# Fitting a minibinder to an AraC/XylS-type domain

The starting design is a 68-residue minibinder that lays its second and third helices, and the loop between them, against a mostly helical surface. Its target is an HTH araC/xylS-type domain-containing protein from Ktedonobacterales.

Target sequence: MVGWHPSPSIEGADQPCTFTRLFHQTTGESPHQFVLRQRIEHAQRLLKESDLPLISIALESGFASQSHLTQVFKRYLGLTPRIYRQAHSI

Starting design: MSRLARRLRRRARRALDEVDRRAPSRRRARALRRQVERFVRELLSWEGSFRPAEIFALFDIFVRKLLQ

The two are predicted to dock like this:
């Protein structure tokens, strides 16, 4: 990797902690992957079942912002929360 | 002890009872109990990183997979 190397300021991210290692060994995924998936599933339910604004859905689902929800949602589902709602709302 | 810690330990007691019922041997039961107890300690150290509901979901899936 040209010009890049891990920095000491990310030691926690590079070092396996007992919790992260044990969870991954047992379940096959990281705790963060599991939690983000749960948050996206919760957001999907709110998008289908409510008229809540996207910012409220983001915060209620545990995302720091509407932008954060949108970035993660697109990564997991391939479309934005707004488009998802249009396609799935009742 | 925090409210989260009390609730998680209550869940853990139920899981340990299930370990005792389902383990094929005393040696295996001891190993599973140690893993559950270790996971509880580590999960509580992450209390500020996840919401309480997420802590419980992490615990529940860990136990489910552990006992498969």
């Amino acid at each position: 990797m040209v010009g890049w190397h891990p920095s000491p300021s990310i030691e926690g991210a590079d070092q396996p902690c007992t919790f992260t290692r044990l969870f991954h060994q047992t379940t096959g995924e990281s705790p963060h992957q599991f939690v983000l998936r749960q948050r996206i599933e919760h957001a999907q339910r709110l998008l289908k079942e409510s008229d809540l604004p996207l910012i409220s859905i983001a915060l209620e689902s545990g995302f720091a912002s509407q932008s954060h929800l949108t970035q993660v949602f697109k990564r997991y589902l391939g479309l934005t929360p707004r488009i998802y709602r249009q396609a799935h709302s009742i | 002890m925090s409210r989260l810690a009390r609730r998680l330990r209550r869940r853990a007691r139920r899981a340990l009872d299930e370990v005792d019922r389902r383990a094929p041997s005393r040696r295996r039961a001891r190993a599973l109990r140690r893993q559950v107890e270790r996971f509880v300690r580590e999960l509580l150290s992450w209390e500020g990183s996840f919401r309480p509901a997420e802590i419980f979901a992490l615990f529940d899936i860990f136990v489910r997979k552990l006992l498969q």

Binder helix 2 lies over the target's Phe19 and Leu22, the loop reaches its Pro31, His32 and Val35, and helix 3 covers its Phe23, Thr26 and Phe34. Every structure and every effect on binding here is computed, not measured. Each design is built on the best so far, the incumbent, and compared with it.

## The loop and helix 2

Judged against the incumbent, the F50R variant's predicted hold on the target is about the same. In the binder's loop, Phe50 rests on the target's Pro31, His32 and Val35. Arginine keeps only Val35 and brings a positive charge near the target's Arg39. Binder Trp46 picks up Pro31, which may compensate. The swap is not kept.

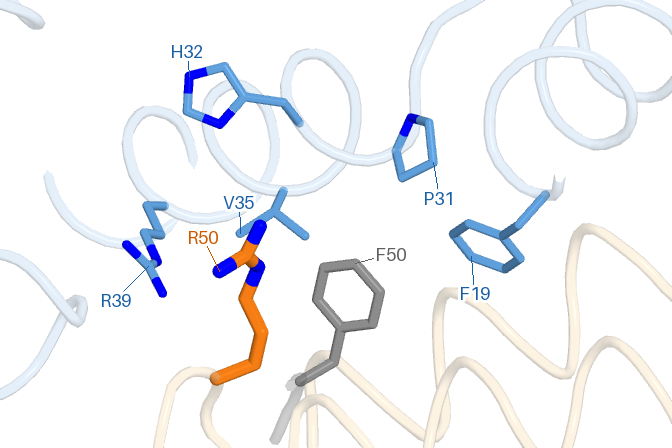
F50R beside target Pro31, His32, Val35 and Arg39, with the old side chain gray, the new one orange and target residues blue. These views use one predicted model apiece and draw its polar contacts as dashes; only those that persist from model to model count as bonds in the text.

Predicted affinity for the R38Y variant stays roughly level. On binder helix 2, Arg38 lies against the target's Thr18 and Leu22, whereas tyrosine meets its Pro16. The binder shifts, and its Gln35 gains contacts while its Phe39, Ala57 and Phe62 lose some. The trade appears even, and the incumbent stays.

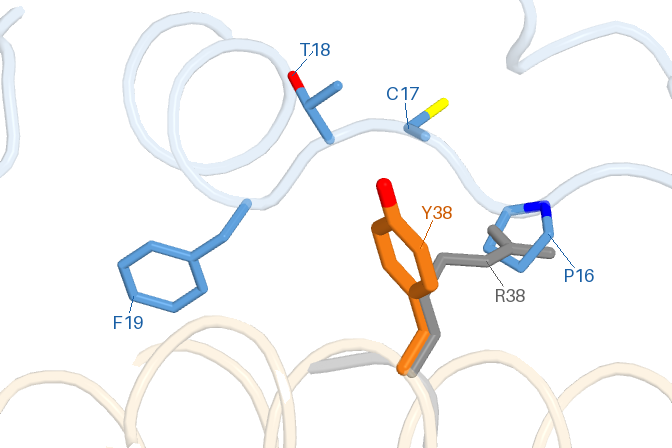
R38Y near target Pro16, Cys17 and Thr18, with the old binder laid onto the new pose.

Swapping in E42Y is expected to weaken binding. Glu42, on binder helix 2, sits against the target's Thr18 and Phe19, but tyrosine only grazes its Thr20 and Pro31. The pose moves, and binder Leu43 and Trp46 also leave Phe19, suggesting that the bulky ring disturbs the fit around this aromatic residue.

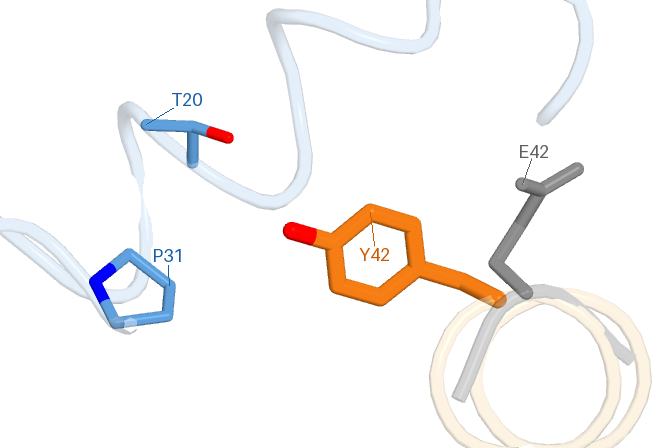
E42Y near target Thr20 and Pro31, with the old binder laid onto the new pose.

## Helix 3 and its neighbours

Relative to the incumbent, L43N with E54N makes a far poorer predicted binder. Binder Leu43, on helix 2, covers the target's Phe19, while Glu54, on helix 3, touches the target's Val35 and forms a salt bridge with its Arg39. The asparagines remove both a hydrophobic side chain and a charge, and no reliable pose emerges. Either loss could be responsible.

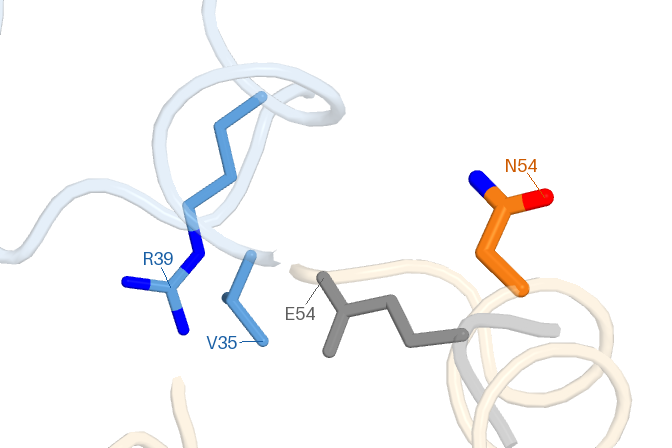
E54N beside target Val35 and Arg39.

With R51A and L58I together, the modelled hold on the target is looser. The binder's loop residue Arg51 hydrogen-bonds to the target backbone at Glu60 and Ser61, while alanine finds no lasting partner. On helix 3, Leu58 nestles among the target's Phe23, Pro31, Phe34 and Val35. Isoleucine, which branches closer to the backbone, retains only Phe23 in a shifted pose. Both swaps may contribute.

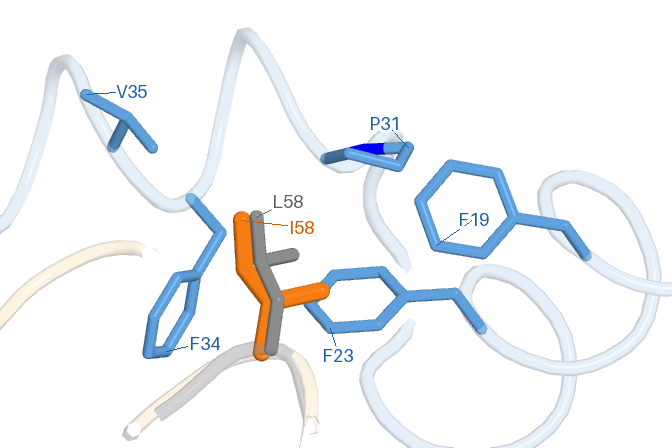
L58I among target Phe23, Pro31, Phe34 and Val35, with the old binder laid onto the new pose.

Predicted affinity for the L58A variant drops sharply. Alanine offers just a methyl group where binder Leu58 spans the target's hydrophobic patch, and the binder can no longer be placed with confidence. The small side chain probably leaves a gap.

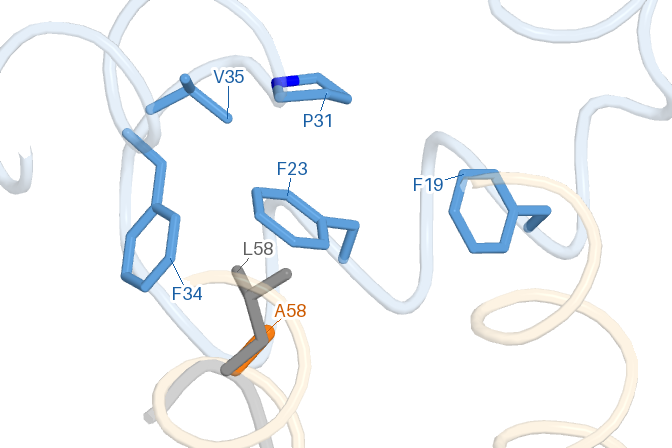
L58A among target Phe23, Pro31, Phe34 and Val35.

Swapping in L58F leaves a much weaker predicted binder. Phenylalanine is hydrophobic, like the leucine it replaces against the target's Phe23 and Phe34, yet it yields no dependable pose. Taken with alanine and isoleucine, this suggests that the site selects for leucine's shape as well as its greasiness.

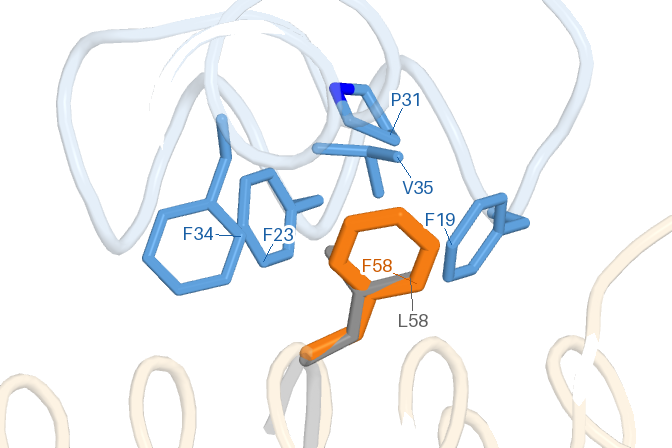
L58F near target Phe23, Pro31, Phe34 and Val35, with the variant laid onto the earlier pose.

Compared with the incumbent, F50L is computed to bind more poorly. Leucine in the binder's loop keeps the target's Val35 but exchanges its Pro31 and His32 for Trp4. Arginine gives up those same contacts at no clear cost, so a likelier cause is that binder Glu54 and Leu58 now lose touch with Val35.

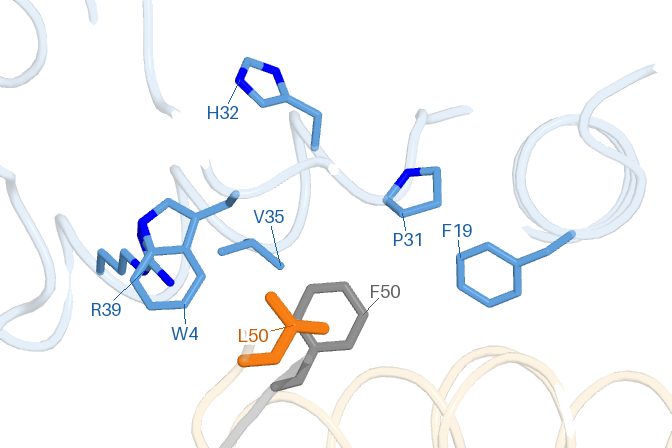
F50L near target Trp4, Pro31, His32 and Val35.

The E54V variant's predicted hold is far looser than the incumbent's. Valine could in principle replace binder Glu54's packing against the target's Val35, but it cannot pair with the target's Arg39. The binding arrangement becomes uncertain, which points to the salt bridge as an anchor.

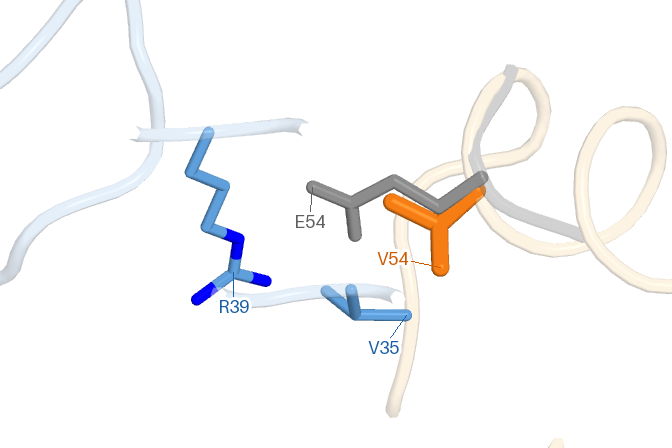
E54V beside target Val35 and Arg39, with the variant laid onto the earlier pose.

Predicted affinity for the R51H variant goes down. Binder Arg51 sits near the target's Arg39, so a mostly neutral histidine might ease repulsion. However, it only brushes the target's Arg39 and Gly62 and loses the hydrogen bonds to the Glu60 and Ser61 backbone. Those bonds seem to outweigh the cost of neighbouring like charges.

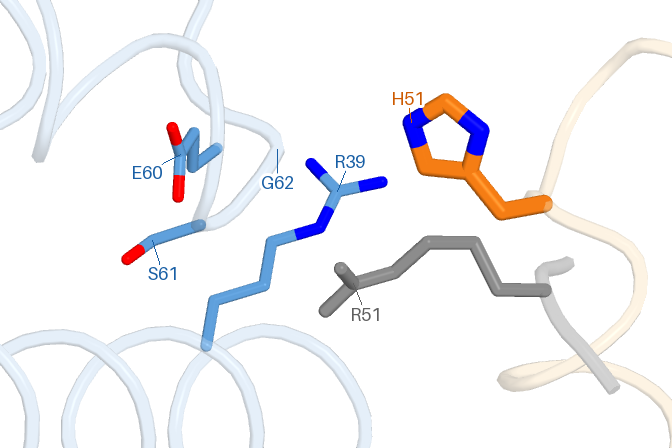
R51H near target Arg39, Glu60, Ser61 and Gly62.

Swapping in F50M and L58F is expected to leave a far weaker binder. Binder Phe50 and Leu58 both normally touch the target's Pro31 and Val35, and their replacements give no trustworthy pose. L58F alone is similarly damaging, so a flexible methionine in the loop evidently does not rescue it.

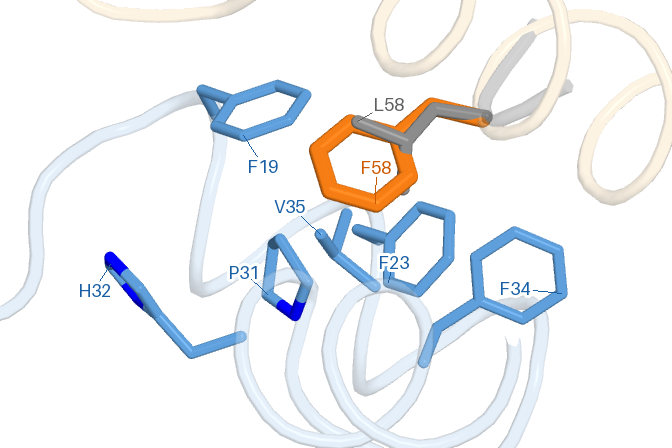
L58F near target Phe23, Pro31, His32 and Phe34, with the variant laid onto the earlier pose.

Relative to the incumbent, R51A with E54D makes a much poorer binder in the prediction. Alanine cannot make binder Arg51's hydrogen bonds. Aspartate keeps Glu54's charge but is shorter, and may not reach the target's Arg39. With no settled pose and neither swap tried alone, their effects cannot be separated.

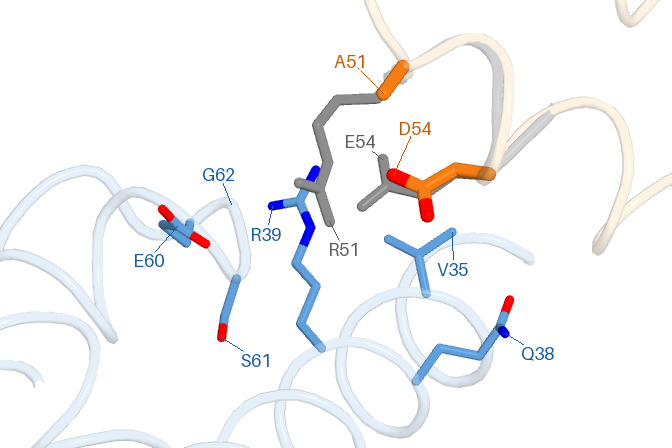
E54D and R51A near target Val35, Arg39, Glu60 and Ser61, with the variant laid onto the earlier pose.

## Around the target's Phe19, Phe23 and Phe34

With E42K and F62K, the computed hold on the target is far looser. The first swap reverses a binder charge beside the target's Thr18 and Phe19. The second puts a charge where a helix 3 ring covers the target's Leu22, Phe23 and Thr26. Burying lysine there is plausibly costly, but no clear pose emerges and either swap may matter. The starting design remains the incumbent.

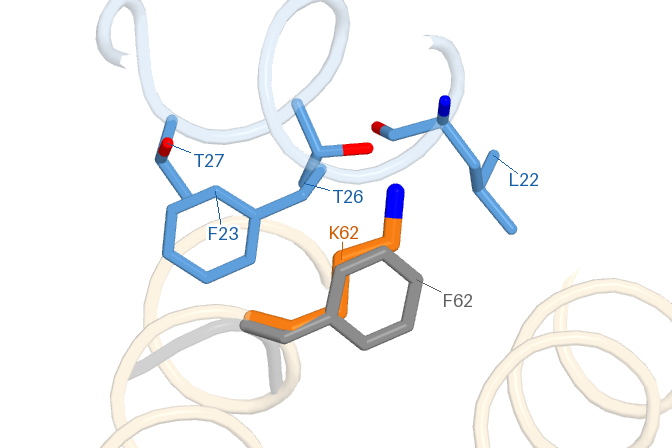
F62K near target Leu22, Phe23, Thr26 and Thr27, with the variant laid onto the earlier pose.

Predicted affinity for the I61H variant rises sharply. On binder helix 3, Ile61 touches the target's Phe23 and Phe34. Histidine keeps both and adds the target's Thr27. Its flat ring, with polar nitrogens, may suit this border between aromatic and polar surface. This design becomes the incumbent.

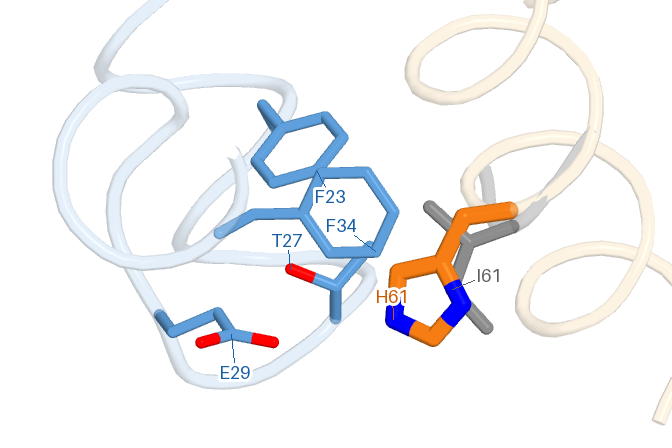
I61H among target Phe23, Thr27, Glu29 and Phe34.

Swapping F39A and F50Y into that design gives a stronger predicted binder. On binder helix 2, Phe39 touches the target's Phe19, Leu22 and Phe23, and alanine retains only Phe19. In the loop, tyrosine keeps the target's Val35 but gives up its Phe19, Pro31 and His32.

Meanwhile, binder Arg38 gains the target's Phe19 and a hydrogen bond to its Cys17 backbone, and binder Trp46 reaches Pro31. These neighbours may more than repay the losses, though neither swap can be credited alone. Both are carried forward.

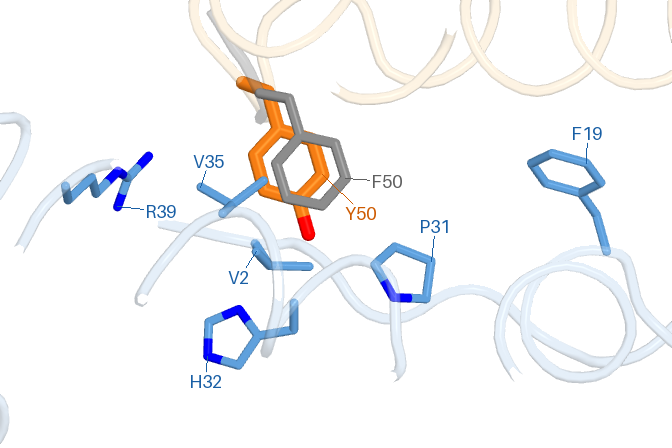
F50Y near target Phe19, Pro31, His32 and Val35.

Relative to this incumbent, H61W makes a poorer predicted binder. Binder His61 now hydrogen-bonds to the target's Glu29 as well as touching its Phe23, Thr27 and Phe34. The larger tryptophan does all the same things, so the contacts do not explain the decline. Histidine stays.

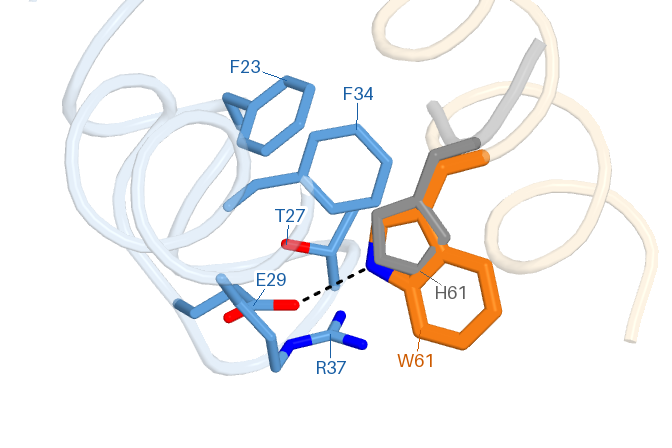
H61W among target Phe23, Thr27, Glu29, Phe34 and Arg37.

## The whole interface

The best design overall carries F39A, F50Y and I61H, and is predicted to bind far better than the start.

Final design: MSRLARRLRRRARRALDEVDRRAPSRRRARALRRQVERAVRELLSWEGSYRPAEIFALFDHFVRKLLQ

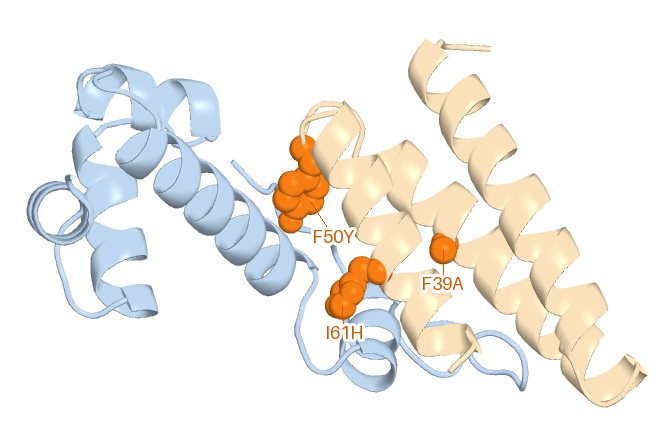
The final complex, with the target pale blue, the binder pale orange and the side chains changed by F39A, F50Y and I61H as orange spheres.

The predictions favor a binder anchored through helix 3. Leucine at 58 fits among the target's Phe23, Pro31, Phe34 and Val35, glutamate at 54 pairs with its Arg39, and histidine at 61 links its aromatic patch to Thr27 and Glu29. In the loop, they favor arginine at 51, reaching the target backbone. Hydrophobic binder residues Leu43 and Phe62 also look worth keeping, although each is changed only alongside another swap.

Other binder positions allow more freedom. Position 38 accepts tyrosine, position 50 accepts arginine, and alanine at 39 with tyrosine at 50 is favored as a pair. The predictions argue against shrinking or enlarging Leu58, removing Glu54's charge, and placing tyrosine at 42, leucine at 50, histidine at 51 or tryptophan instead of histidine at 61.